The target is the bacterial DNA mismatch repair protein MutS.

Target sequence: MHEYPIDGELDLHTFNPSDVGDLVPEYVRACHEKGLTEVRIIHGKGTGTLRRQVRSILDEHPLVLDYNKATDASGWGATIAQLTPSEPDGTDERTSPAP

Starting nanobody, numbered sequentially along the chain: EVQLVESGGGLVQPGGSLTLSCAASGFTFSLYVMAWYRQAPGKKRELVAYILPSGSTSYMKSVKGRFTISRDNAKNSVYLQMNSLRAEDTAVYYCAAKLRRSRKLYWGQGTLVTVSS

The predicted pose of the binder on its target:
């Protein structure tokens, strides 16, 4: 992933589908390290297989708080992931428990 | 109530090894993603490694090949084996737990690892 720009947008159409399972988690981590709080992942509409794979990855990622379909015209073709904030001095904000 | 209690931190020389442990209670451990984060003074907290309920793992690039995360569901515990330690690994290490799709991370109090000659 070293040569791909870490700007908050990942277009999966330019990658081999078999690489998605490794690529998406790595991109999310890289974006978070840059201090981004949102990542747009473009997977396309297709059969929905790639969208479901992306969302399954996001469901389990510890840096992802939530995700939704994109709110613009690409809605079903992209997923927007909301990331945990990065803090320079490590301020830890606890949220409500979910037992 | 959820509790995560880290242990195993300490002072170690460069090239040395430590094993961190995190004992968990208050939730169904086998359903949670477990993670280790670390924070060095003056730096932001960073995700070091995580392990899924399935046993699949992920690591930050600078620790890949040197650190190993593992879990023992029978003991409600997650571990971080740290080998070939470097000065830049000096930080407070935090255990964290996340249920799938939850907006909530649960945090331990942290254990200090100092790598110094």

All structures and binding outcomes here are computed predictions, untested by experiment.

The first variant carries Ser58→Asp/Tyr59→Trp in the binder's CDR2. Of the two, the starting design and this variant, the better predicted binder is the starting design. Both original residues only graze target Arg29, and the variant cannot be placed reliably, so the contacts do not explain the loss. Neither mutation is kept.

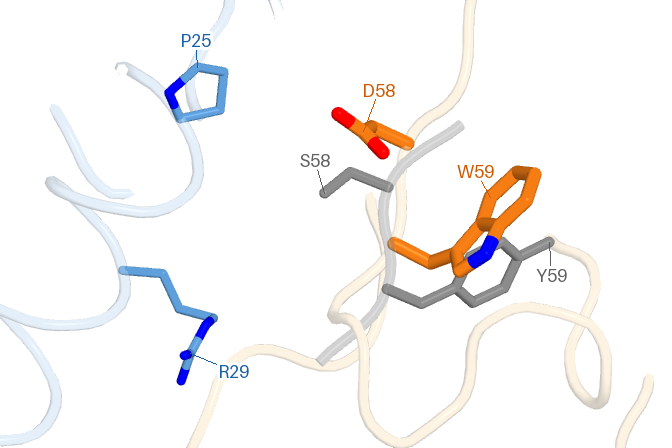
Ser58→Asp/Tyr59→Trp beside target Pro25 and Arg29, with old side chains gray, new ones orange and target residues blue. Here and below, any dashes link polar atoms that lie close in one sampled model; the discussion ignores those that don't recur across predictions.

Against the starting design, Arg100→Tyr/Lys104→Glu in CDR3 is predicted to give a poorer binder. Binder Arg100 lies against target Asp59 and forms a salt bridge with it, while binder Lys104 brushes target Thr95 and Pro97. The new binding geometry is uncertain. Tyrosine cannot replace the salt bridge, a plausible cost, although the charge reversal at 104 may also contribute.

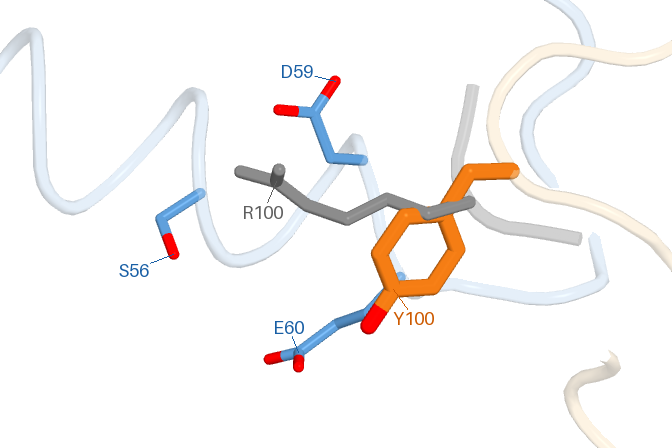
Arg100→Tyr with target Ser56, Asp59 and Glu60.

Predicted binding after Tyr59→Asp/Arg100→Tyr is worse than that of the starting design. No dependable complex emerges, but the variant gives up both the ring near target Arg29 and the charge paired with target Asp59. Two losses sharing Arg100→Tyr cast suspicion on that mutation without isolating it.

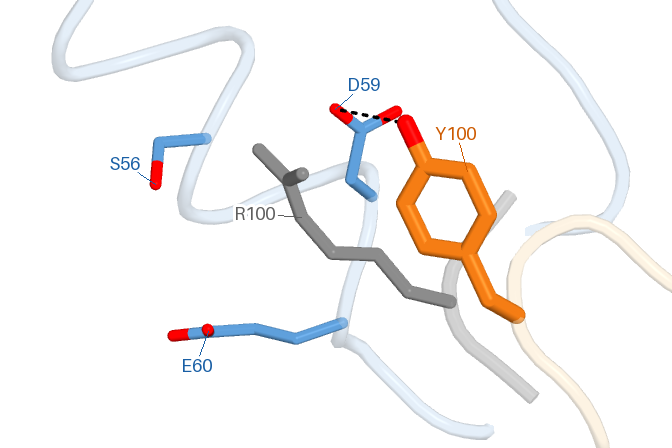
Arg100→Tyr in this pairing, near target Ser56, Asp59 and Glu60.

Following Leu99→Glu in CDR3, the modelled complex shows essentially unchanged binding. The leucine has no consistent partner, and the glutamate only skims target Asp59. Elsewhere, binder Met60 loses its packing against target Arg29. Position 99 seems peripheral enough to tolerate a charge, and the starting design is retained.

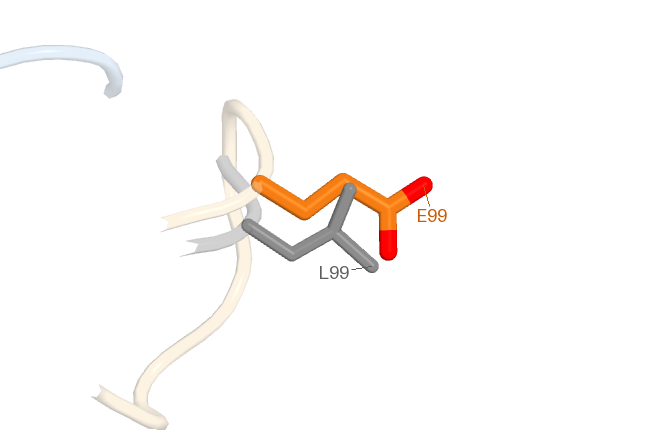
Leu99→Glu, with no target residue close enough to be drawn.

The predicted outcome of Tyr106→Phe in CDR3 is no appreciable change in binding. With the hydroxyl removed, a faint contact with target Pro99 disappears, the binder shifts, and its Arg100 gains a hydrogen bond to target Ser56. The hydroxyl appears dispensable, but the mutation is not carried forward.

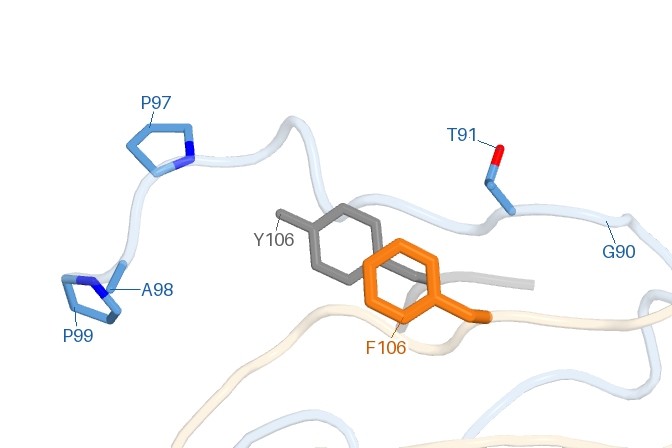
Tyr106→Phe with target Gly90, Thr91, Pro97, Ala98 and Pro99.

The sequence containing Ser58→Asp/Arg101→Gly is predicted to bind more tightly than the starting design. Where serine hardly reached target Arg29, aspartate forms a salt bridge. In CDR3, glycine gives up the arginine's packing and salt bridge with target Asp59 but preserves the hydrogen bond between their backbones. Binder Arg100 also gains a hydrogen bond to target Ser56. The new charge pair is an appealing explanation, yet Ser58→Asp lost when combined with Tyr59→Trp, and neither mutation is tested alone. Both are kept, making this the best design so far.

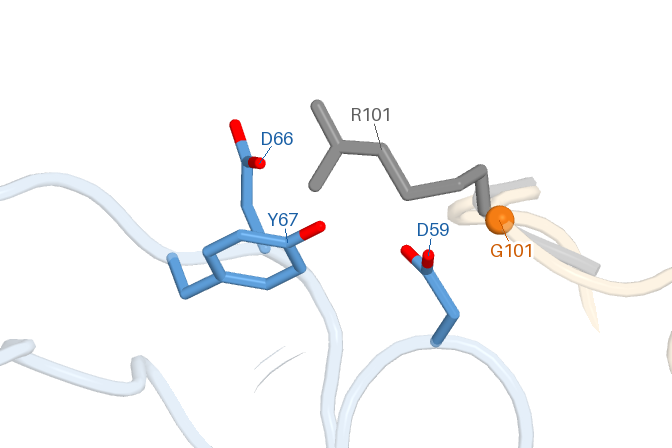
Arg101→Gly with target Asp59, Asp66 and Tyr67.

Between the best design so far and its Ala35→Asp/Leu52→Asp variant, the better predicted binder is the former, by a wide margin. Binder Ala35 lightly touches target Pro62, and Leu52 in CDR2 rests against target Glu60. The variant has no trustworthy placement. Its carboxylates would face a nonpolar ring and another acid, so the cost of shedding water and charge repulsion may both contribute.

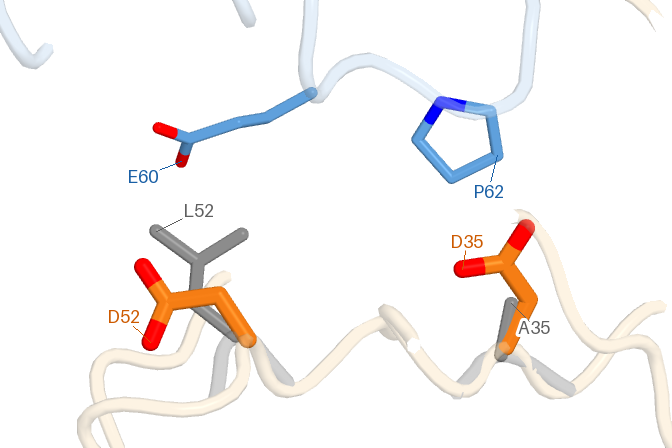
Ala35→Asp/Leu52→Asp laid onto the earlier design's pose, with target Glu60 and Pro62.

Against the best design so far, Tyr106→Thr is expected to leave a poorer binder. Neither side chain contacts the target consistently. The variant even adds packing, of binder Arg103 against target Asp66 and binder Trp107 against target Pro97, so the contacts do not account for the result. Tyrosine stays.

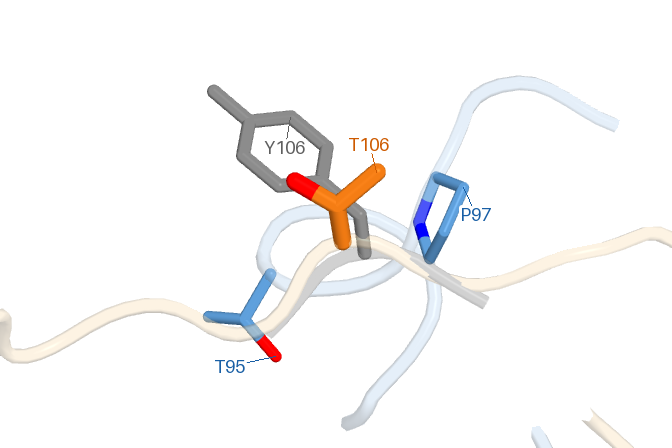
Tyr106→Thr near target Thr95 and Pro97.

Computed binding after Gly101→Glu is far worse than that of the best design so far. The backbone hydrogen bond to target Asp59 survives, the glutamate packs against that residue, and binder Lys98 gains a hydrogen bond to its backbone. However, two negative charges now sit close together. Their repulsion probably outweighs the added contacts, a reminder that more contact need not mean a better interface.

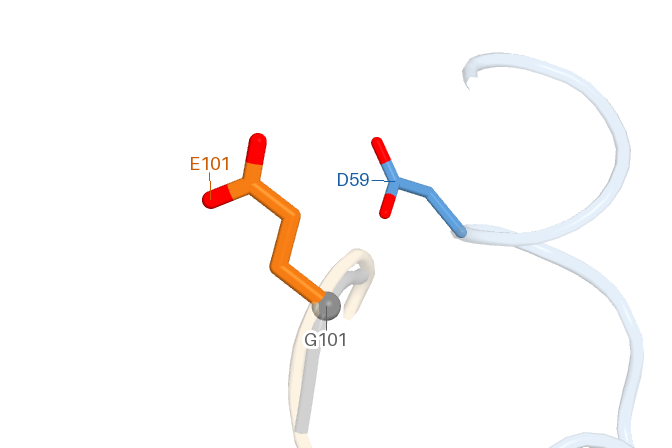
Gly101→Glu beside target Asp59.

Following Asp58→Ile/Leu105→Phe, predicted binding is severely impaired. Isoleucine cannot maintain the salt bridge to target Arg29, and phenylalanine adds bulk where the CDR3 leucine just reaches target Pro62. Either could be responsible, and the modelled complex is too uncertain to distinguish them.

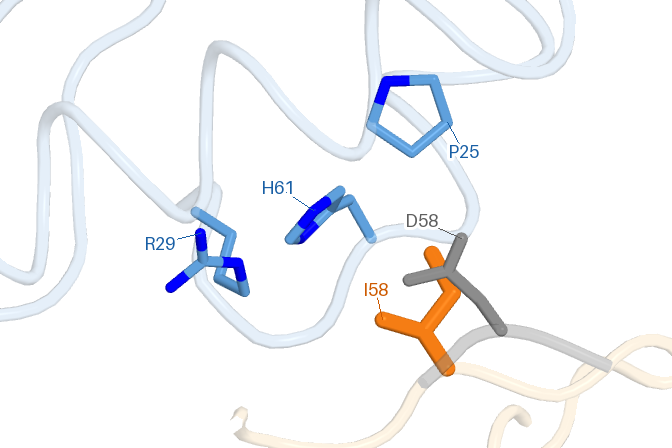
Asp58→Ile with target Pro25, Arg29 and His61.

The expected outcome of Asp58→Thr/Gly101→Ser is a large loss of binding. No reliable arrangement is found. Serine could in principle keep the backbone bond to target Asp59, whereas threonine, though polar, has no charge to offer target Arg29. Together with the preceding variant, this suggests that the acid at binder position 58 matters, and it stays.

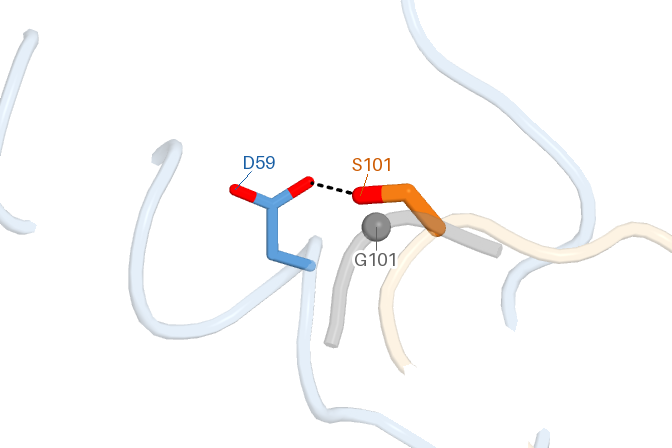
Gly101→Ser beside target Asp59.

The sequence containing Tyr50→Leu is predicted to bind much more loosely than the best design so far. This CDR2 tyrosine lies against target His61 and Pro62, and with leucine the binder finds no convincing position. Flat aromatic faces pack well against histidine and proline rings, and a smaller, branched side chain probably cannot supply the same surface.

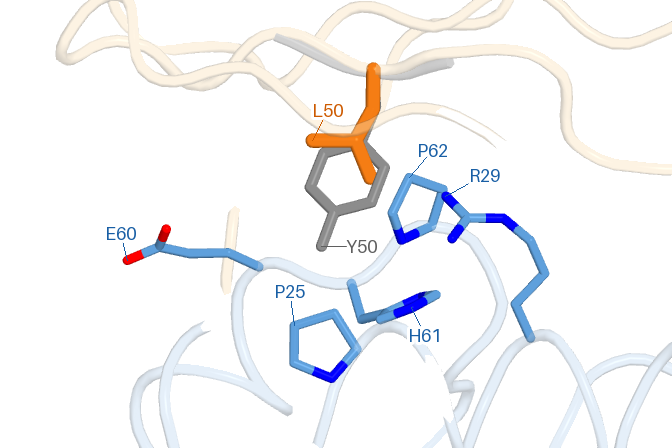
Tyr50→Leu laid onto the earlier design's pose, with target residues including His61 and Pro62.

When Ala35→Asp/Arg100→Asn is compared with the best design so far, the existing design is by far the better predicted binder. In it, binder Arg100 hydrogen-bonds to target Ser56 and makes both packing contacts and salt bridges with target Asp59 and Glu60. The variant's own contacts are unresolved, but a short, neutral asparagine is unlikely to sustain that network. Ala35→Asp, near target Pro62, also featured in an earlier large loss and may share the blame.

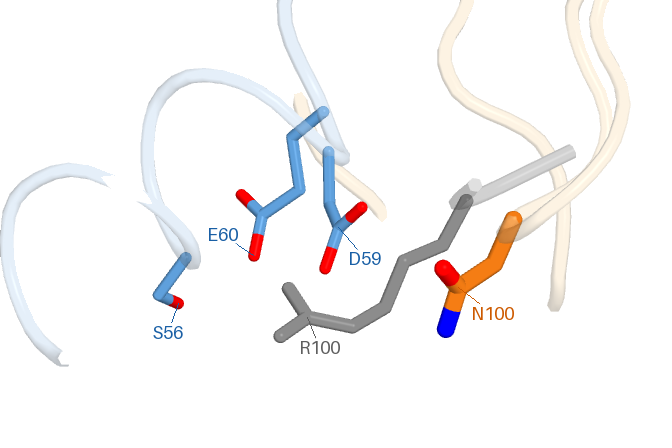
Arg100→Asn laid onto the earlier design's pose, with target Ser56, Asp59 and Glu60.

Against the best design so far, Tyr50→Phe/Gly101→Lys is predicted to give a better binder. Phenylalanine preserves the packing with target His61 and Pro62, consistent with the ring mattering more than its hydroxyl. Lysine retains the backbone bond to target Asp59 and adds packing there, as glutamate did, but with a charge suited to an acidic neighbour, although no salt bridge is modelled. The two contributions cannot be separated, and both mutations are carried forward.

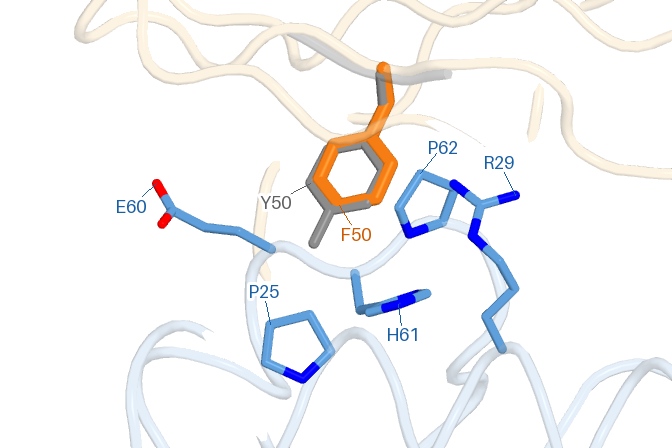
Tyr50→Phe with target Pro25, Arg29, Glu60, His61 and Pro62.

Predicted binding after Leu52→Ile is better than that of this updated design. Both isomers rest against target Glu60, so the contacts offer no clear reason. Isoleucine branches closer to the backbone and may fit the site more snugly. The mutation is kept.

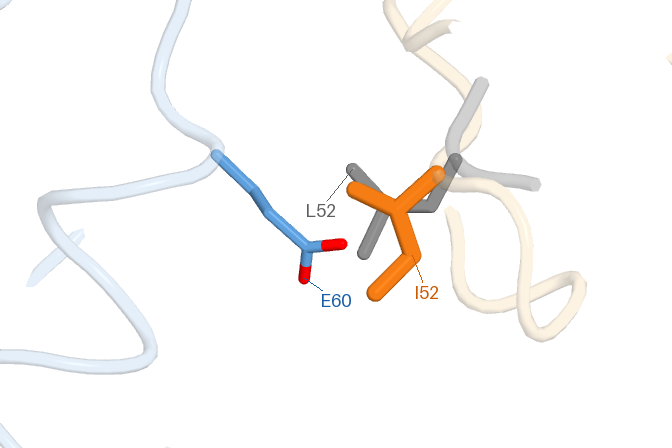
Leu52→Ile beside target Glu60.

Following Lys98→Phe in CDR3, the complex is predicted to show greatly impaired binding. The lysine packs against target His61 and Pro62, while the variant cannot be positioned with confidence. A rigid ring may not fit where a flexible chain does, or the positive charge may be missed near the target's acidic residues. Lysine stays.

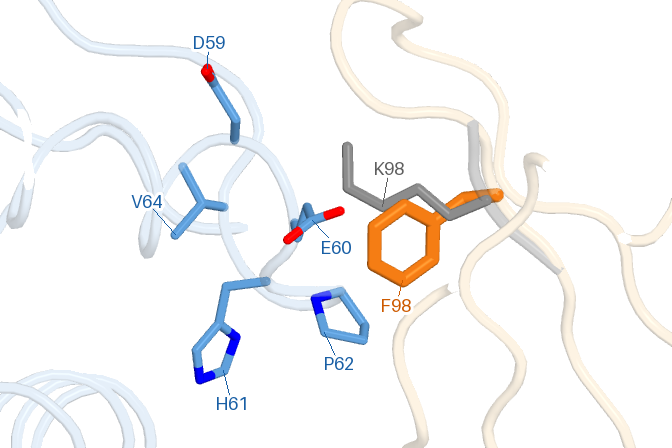
Lys98→Phe laid onto the earlier design's pose, with target Asp59, Glu60, His61, Pro62 and Val64.

The best design overall carries Tyr50→Phe/Leu52→Ile/Ser58→Asp/Arg101→Lys and is predicted to bind far better than the start, with a confidently modelled interface.

Final sequence: EVQLVESGGGLVQPGGSLTLSCAASGFTFSLYVMAWYRQAPGKKRELVAFIIPSGSTDYMKSVKGRFTISRDNAKNSVYLQMNSLRAEDTAVYYCAAKLRKSRKLYWGQGTLVTVSS

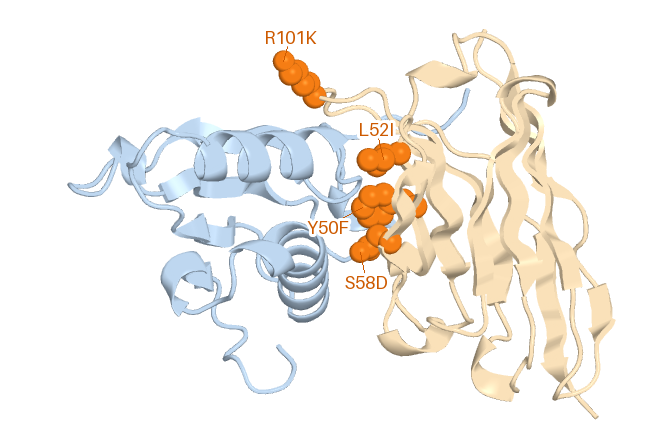
The final complex, with the target pale blue, the binder pale orange and side chains that differ from the start as orange spheres.

The predictions favor a binder that packs around target Glu60, His61 and Pro62 and matches the charges nearby. For packing, they favor an aromatic ring at binder position 50, isoleucine over leucine at 52, and lysine over phenylalanine at 98. Binder Val33, Leu47 and Met60 extend this surface, the last two reaching target Arg29, although none of the three is varied.

For charge, they favor aspartate at binder position 58, facing target Arg29, and a basic CDR3. There, Arg100 pairs with target Asp59 and Glu60, Lys101 lies against target Asp59 and bonds to its backbone, and the unvaried Arg103 pairs with target Asp66. The clearest things to avoid in the binder are glutamate at 101, leucine at 50 and phenylalanine at 98. Paired mutations also argue, less directly, against acids at 35 and 52 and against removing the charge at 58 or 100.